Q: The target is a DinB family protein from Actinomycetes, with this sequence: MDTDALRQAYEALLDAAATMAGQPTAPPPGEWDADEILAHLALVDAATLALGYAIAAGSLASYDNRVSQDCSTLRRTIDRAGGNAGLRDRIRRQGDALCTLAGHVLRPVELDTPVPTLLVSGDTVLVDQPVPMRDIVTGLATDHLPRHTAQLLALAA

The starting design is a 66-residue minibinder: YTEAERAELRELLRQLKYYNQKLEELKDQPDSPEAKELARKKSEVIIKIFGFQWDDPNGSSDSSSN

Modelled complex:
Amino acid sequence: MDTDALRQAYEALLDAAATMAGQPTAPPPGEWDADEILAHLALVDAATLALGYAIAAGSLASYDNRVSQDCSTLRRTIDRAGGNAGLRDRIRRQGDALCTLAGHVLRPVELDTPVPTLLVSGDTVLVDQPVPMRDIVTGLATDHLPRHTAQLLALAA
Amino acid sequence: YTEAERAELRELLRQLKYYNQKLEELKDQPDSPEAKELARKKSEVIIKIFGFQWDDPNGSSDSSSN
Repeated sequence: MDTDALRQAYEALLDAAATMAGQPTAPPPGEWDADEILAHLALVDAATLALGYAIAAGSLASYDNRVSQDCSTLRRTIDRAGGNAGLRDRIRRQGDALCTLAGHVLRPVELDTPVPTLLVSGDTVLVDQPVPMRDIVTGLATDHLPRHTAQLLALAA
Repeated sequence: YTEAERAELRELLRQLKYYNQKLEELKDQPDSPEAKELARKKSEVIIKIFGFQWDDPNGSSDSSSN
């Protein structure tokens, strides 16, 4: 598939994240700080890559976003990366890999693979049905990365 | 989440339910122009819902605002 939008979304996210480096943030009560947002994105990228490689390997795959919003998992991810700079490096490397996977590795028929998908926001189920792999990648490019980019920029303001 | 984001998500979920219901009504005509257009619109809604895949700690709308 065409990955220009995905690549541009990663560049915008990483540019916003770089402006936050070394700055303490005061998120609204109960909302993530900048490092938690970046850790969430790193986990979503990893899950999406694992899904794409399972499809390429001919394996069964499903998408489940519960881990990527778990607070202890986010903090462990932040600690392992070493904060903002390490998180940005991980996201850049995973984003490059995803652009290669979706743009060059997966064939059109593989991108059309229906993926059992569970999307939740906390305890609220948003999606519980098959979603084509192509739509998962498209949603990351057109909605997920841009929304978190705006969230980061709002913290800086 | 902002209040605008909560409203947007609520509308997307309503639209998803609507398109799922309409497609079920047309399950015997999956290749009709109407079924194809509804499926395209459902895909667009799901794509947008992917933008909301994190916890809203204030999603329990009545508990933490005292």

A: All structures and outcomes here are computed predictions, unconfirmed by experiment.

Q: What does I46E, in the binder's second helix, do?

A: It underperforms the starting design in silico. I46 rests against target V131. Glutamate gives up that hydrophobic contact and, although it hydrogen bonds to target Q129, brings a negative charge close to target D135. The new bond probably cannot make up for the lost packing and the repulsion. The starting design remains the baseline.

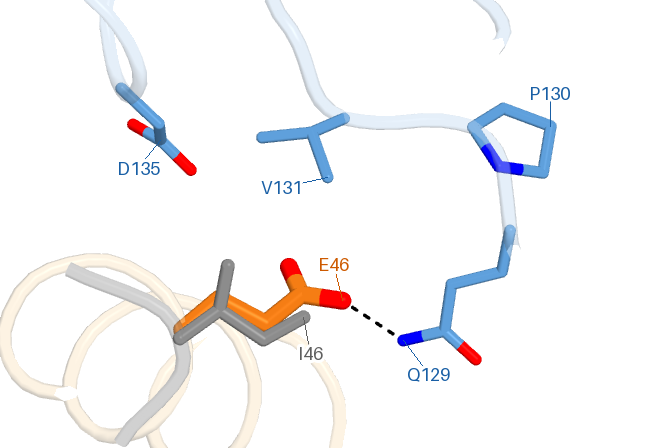
I46E beside target Q129, V131 and D135, with the old side chain in gray, the new one in orange and target residues in blue. In every panel, a dashed line is a polar contact in that particular model; some don't hold up in repeat predictions, and the text doesn't count them.

Q: How does E8D, in the first helix, fare?

A: It is computed to be about neutral and is not kept. E8 forms a salt bridge with target R147, whereas the shorter aspartate makes no lasting contact. Binder E5 also pairs with that arginine, which may be why the loss is tolerated.

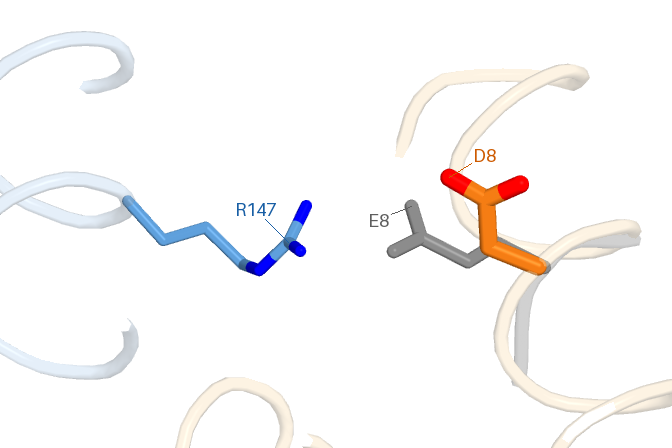
E8D shown with target R147.

Q: What about F52Y, in the loop after the second helix?

A: In silico it performs much like the baseline, so F52 stays. Both rings lie against target R147, and tyrosine adds a hydrogen bond to it. Elsewhere, binder K42 replaces binder N20 as the partner of target Q129, and binder Y1 loses a backbone hydrogen bond to target E31. The gains and losses may simply cancel.

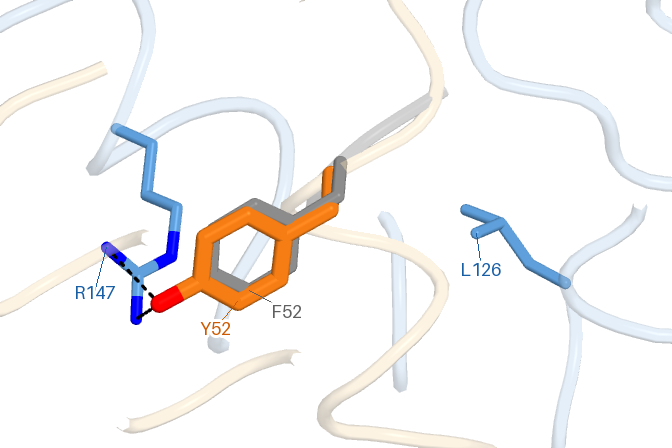
F52Y with target L126 and R147.

Q: Back in the second helix, what happens with I49M?

A: The mutation is computed to be unfavorable. Methionine touches target L126 and V127 just as isoleucine does, and nearby contacts show both gains and losses, so there is no clear explanation. Possibly the rigid, branched isoleucine fits this target strand better than a flexible chain.

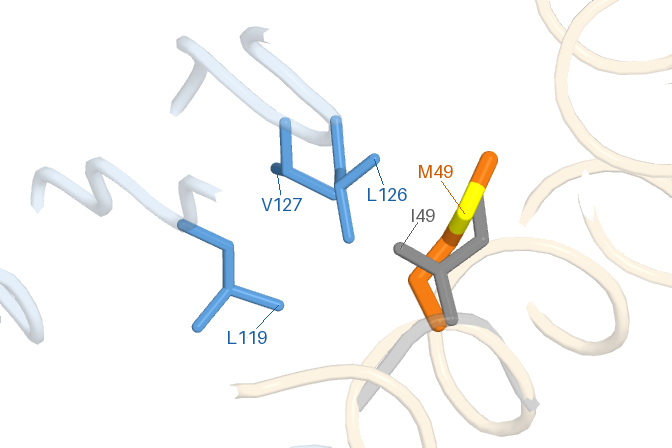
I49M near target L119, L126 and V127.

Q: And I49Q, at the same position?

A: This also underperforms in silico. Glutamine still lies against target L126 and V127 and adds a hydrogen bond to the backbone of that leucine, but binder I47 loses contact with target G139, and binder F50 with target V131. Since a polar and a nonpolar replacement both fall short, the shape of isoleucine probably matters along with its hydrophobicity.

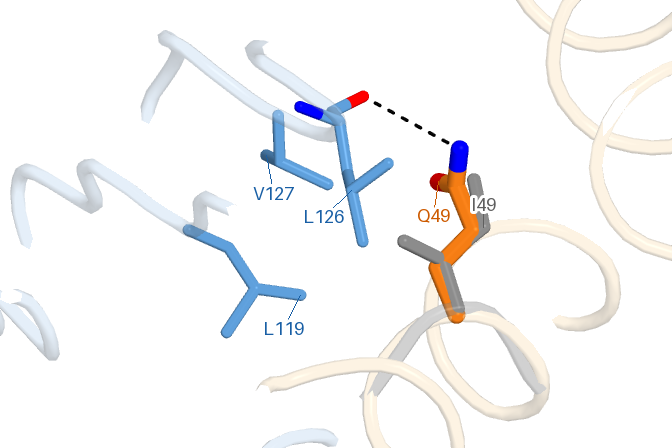
I49Q near target L119, L126 and V127.

Q: What is the effect of L9G, in the first helix?

A: The computed effect is unfavorable. L9 leans on target L126, and glycine has no side chain to do so. Binder Y1 also loses its hydrogen bond to target S121, and binder Q53 its packing against target Y63 and N65. The missing hydrophobic contact is a likely cause, perhaps compounded by glycine's tendency to destabilize helices.

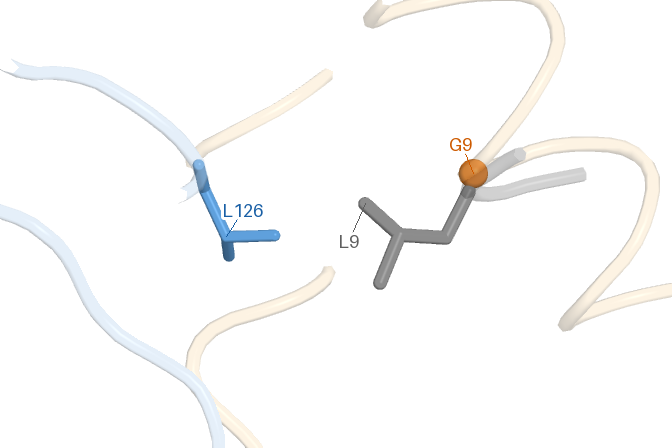
L9G shown with target L126.

Q: How does F52R compare with the baseline?

A: It underperforms in silico. The new arginine still lies along target R147, but now positive charges sit side by side, and binder K48 loses its contact with target D143. Tyrosine is tolerated here, which suggests that an uncharged ring suits the target's arginine while a like charge is repelled.

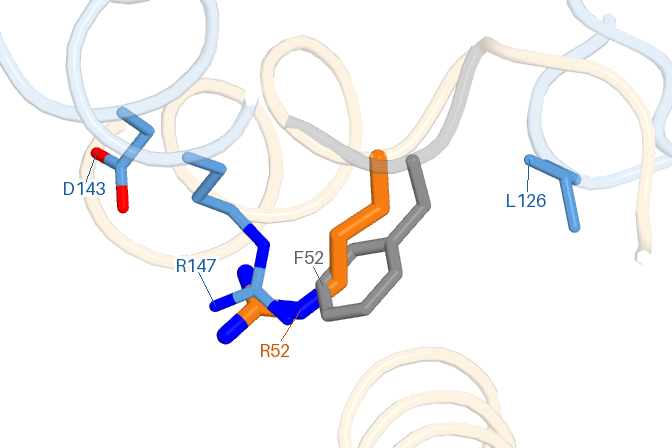
F52R with target L126, D143 and R147.

Q: What comes of K48E, a charge reversal in the second helix?

A: It is computed to be unfavorable. Either side chain touches target D143, but lysine complements that acid, whereas glutamate places another negative charge beside it. With the packing retained, electrostatic repulsion is the simplest inference.

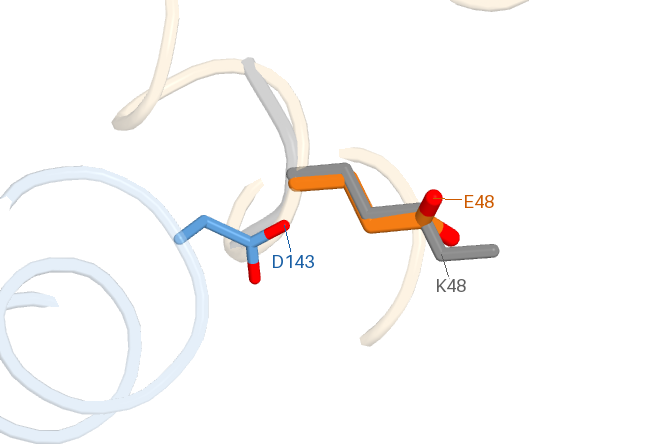
K48E shown with target D143.

Q: And I47E, one position earlier?

A: This variant underperforms in silico, leaving the starting design as the baseline. I47 sits against D135, T138 and G139 on a target helix. Glutamate keeps those neighbors but puts its charge near the aspartate, and binder F50 loses touch with target V131. This acidic stretch of the target appears to be a poor place for acidic binder residues.

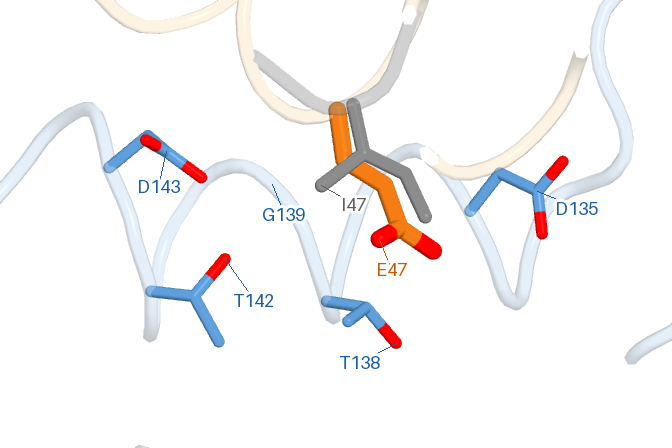
I47E alongside target D135, T138, G139, T142 and D143.

Q: What does S63L do, in the third helix?

A: It outperforms the starting design in silico and becomes the new baseline. S63 has no persistent contact with the target, and leucine only grazes target T124, while binder Q53 stops packing against target N65. These contacts do little to explain the gain. Leucine favors helices more than serine does, so it might steady this end of the binder.

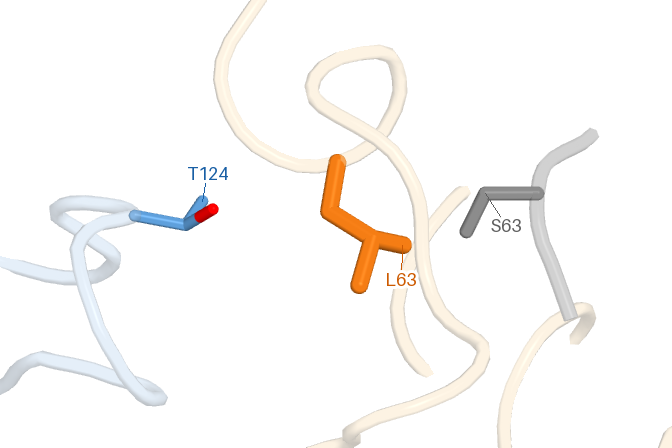
S63L near target T124, with the old binder laid onto the new pose.

Q: With S63L carried forward, how does I47Y fare?

A: It underperforms in silico by a wide margin. Tyrosine meets target D135 and T138, as isoleucine does in this baseline, and binder F50 loses contact with target V131. That same loss accompanies I47E, so a compact hydrophobic residue here may help the helix seat properly. The contacts alone do not account for the size of the drop.

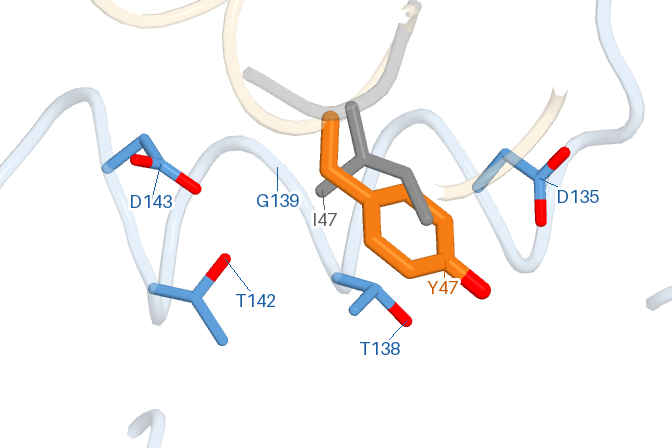
I47Y alongside target D135, T138, G139, T142 and D143.

Q: What about Q53M, in the loop?

A: The computed result is essentially unchanged, and Q53 is retained. Glutamine hydrogen bonds to target Y63 and nestles among target Y63, L119 and H144. Methionine loses that bond, keeps the backbone hydrogen bond to target N65, and extends the packing to target V44 and N65. Added nonpolar contact seems to compensate for the lost polar one.

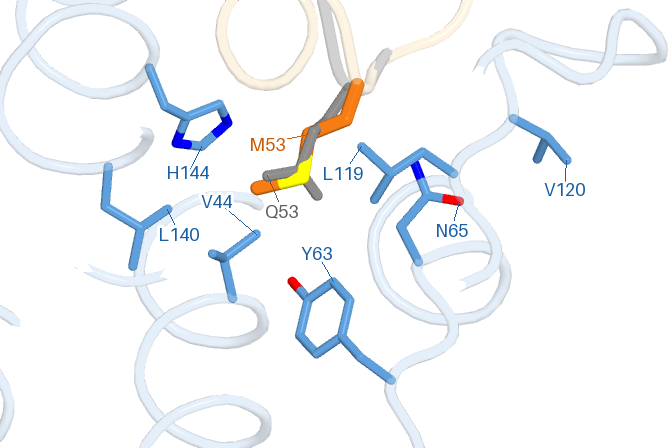
Q53M among target V44, Y63, N65, L119 and H144.

Q: How does a round combining Y1W/L13F/L16V/G51A turn out?

A: It is computed to be strongly unfavorable. In the baseline, binder Y1 hydrogen bonds to target E31 and S121. In the binder's first helix, L13 rests on target L126 and L16 brushes the same strand, while G51, ending the second helix, makes a backbone hydrogen bond to target R147. The variant cannot be placed reliably on the target, so its contacts are unknown, and no single mutation can be blamed.

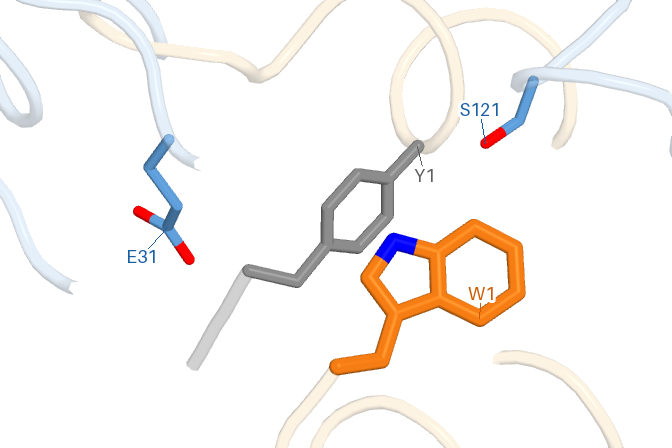
Y1W near target E31 and S121, with the variant laid onto the earlier design's pose.

Q: Returning to position 9, what does L9W do?

A: It falls far behind, underperforming the baseline in silico. Tryptophan keeps leucine's contact with target L126 and also reaches target T124, but binder Q53 loses packing against target Y63, and binder D55 against target G122. The bulky ring may disturb how the binder's loop settles. Together with L9G, this suggests a site suited to a medium-sized hydrophobic side chain.

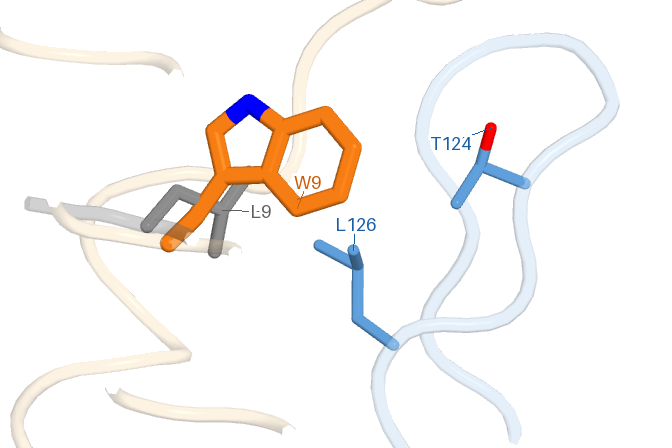
L9W with target T124 and L126.

Q: What happens with F50H, in the second helix?

A: Histidine is computed to be unfavorable. F50 fills a largely hydrophobic patch formed by target Y63, L119, V131, I136 and G139. The smaller, more polar ring no longer reaches target Y63 or V131, so it probably fills the space less well and is more costly to bury.

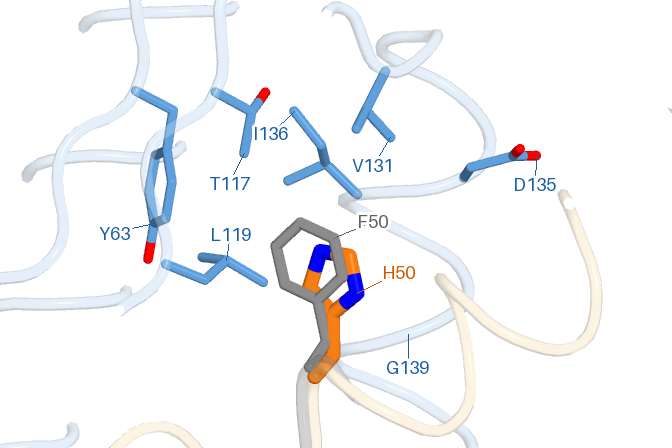
F50H among target Y63, L119, V131, I136 and G139.

Q: And D55P, in the loop?

A: This one outperforms the baseline in silico and is carried forward with S63L. D55 makes a backbone hydrogen bond to target Q69 and touches target G122, whereas proline lies against target W32 and Q69. Binder Q53 gains hydrogen bonds to target N65 and Q69, though it loses packing against target Y63, and binder G51 loses its bond to target R147. Proline may help both by offering the tryptophan a nonpolar ring and by stiffening the loop.

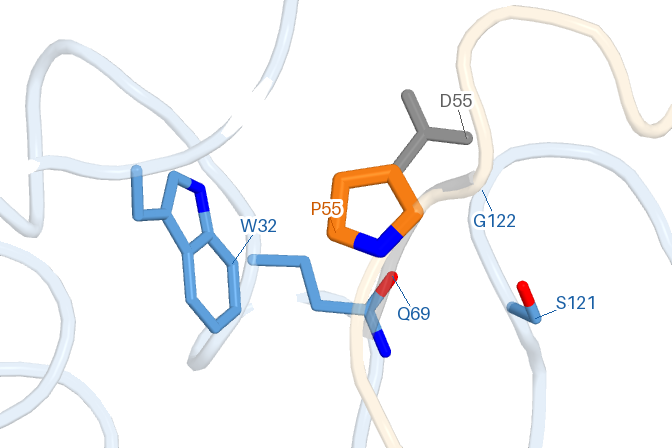
D55P with target W32, Q69, S121 and G122.

Q: What is the outcome of the round with Y1M/R10K/G59L/S60K?

A: The set is computed to be favorable and joins the baseline. In the third helix, L59 settles against target T124, where glycine has no stable contact, and K60 only skims that threonine, as serine does. M1 trades tyrosine's hydrogen bonds to target E31 and S121 for a glancing touch, and first-helix position 10 has no regular target partner either way.

Elsewhere, binder D56 gains a backbone hydrogen bond to target S121 and no longer sits near the like charge of target E31, while binder Q53 loses its bond to target Q69. The L59 contact and the relief at D56 are plausible contributors, but no mutation is tested alone.

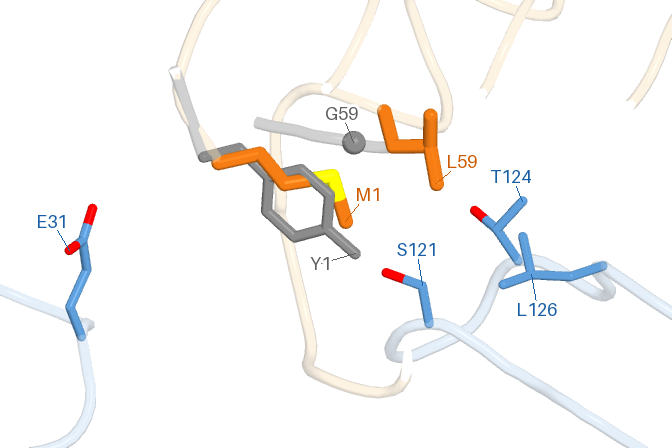
Y1M and G59L with target E31, S121, T124 and L126.

Q: How does K48R fare on that baseline?

A: It comes out about level in silico, so K48 stays. Arginine lies against target D143 just as lysine does. Read alongside K48E, this suggests that charge matters more here than the exact shape of the side chain.

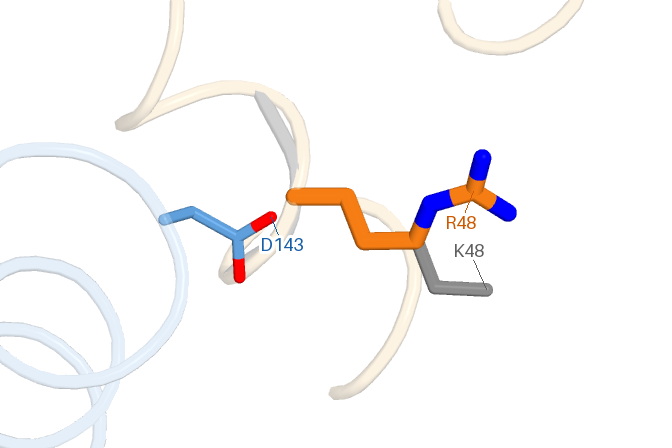
K48R shown with target D143.

Q: What about I49W/F50Q/G51T/F52Q, where the second helix meets the loop?

A: The combination underperforms heavily in silico and is not kept. In the baseline, binder I49 and F50 cover the hydrophobic surface that includes target L119, L126, V127 and I136. Binder G51 lightly touches target D143, H144 and R147, and binder F52 rests on that arginine. No dependable arrangement of the complex emerges for the variant. Changing so much of the central interface probably spoils the fit, though the individual effects cannot be separated.

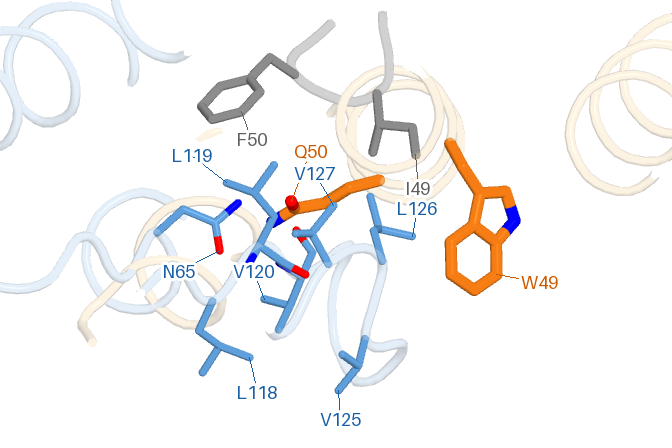
I49W and F50Q near target N65, L119, L126 and V127, with the variant laid onto the earlier design's pose.

Q: Which design is best overall?

A: The one carrying Y1M/R10K/D55P/G59L/S60K/S63L, which far outperforms the starting design in silico and has a confidently predicted interface. Its sequence is: MTEAERAELKELLRQLKYYNQKLEELKDQPDSPEAKELARKKSEVIIKIFGFQWPDPNLKSDLSSN

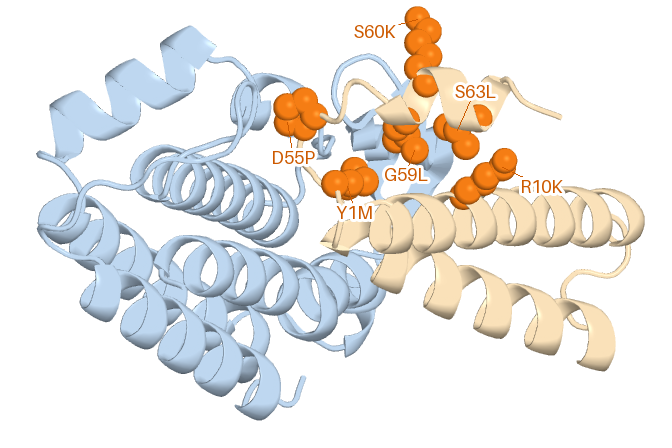
The whole final complex, with the target in pale blue, the binder in pale orange and side chains that differ from the start as orange spheres.

Q: What does this target want from a binder?

A: The predictions favor a closely fitted hydrophobic center. That means leucines at binder positions 9 and 13 against target L126, isoleucines at 46 and 49 along the same target strand, isoleucine at 47 against the target helix, and phenylalanine at 50 among target Y63, L119 and I136.

Around that center, they favor a positive residue at binder position 48 beside target D143 and an aromatic ring at 52 against target R147. Binder E5 and E8 form salt bridges with that arginine, although the one from E8 appears dispensable. In the binder's loop, position 53 accepts glutamine or methionine, and proline is preferred to aspartate at 55. Binder W54 lies against target W32, R147, H148 and Q151, but no mutation tests its importance. In the third helix, leucine is favored at 63, and a leucine at 59, touching target T124, belongs to a favorable set.

The predictions argue against acidic residues at binder positions 46 to 48, near target D135 and D143, and against arginine at 52. They also disfavor glycine or tryptophan at 9, tyrosine at 47, flexible replacements at 49 and a more polar ring at 50. At these positions, matching shape and charge appears to count for more than adding a hydrogen bond.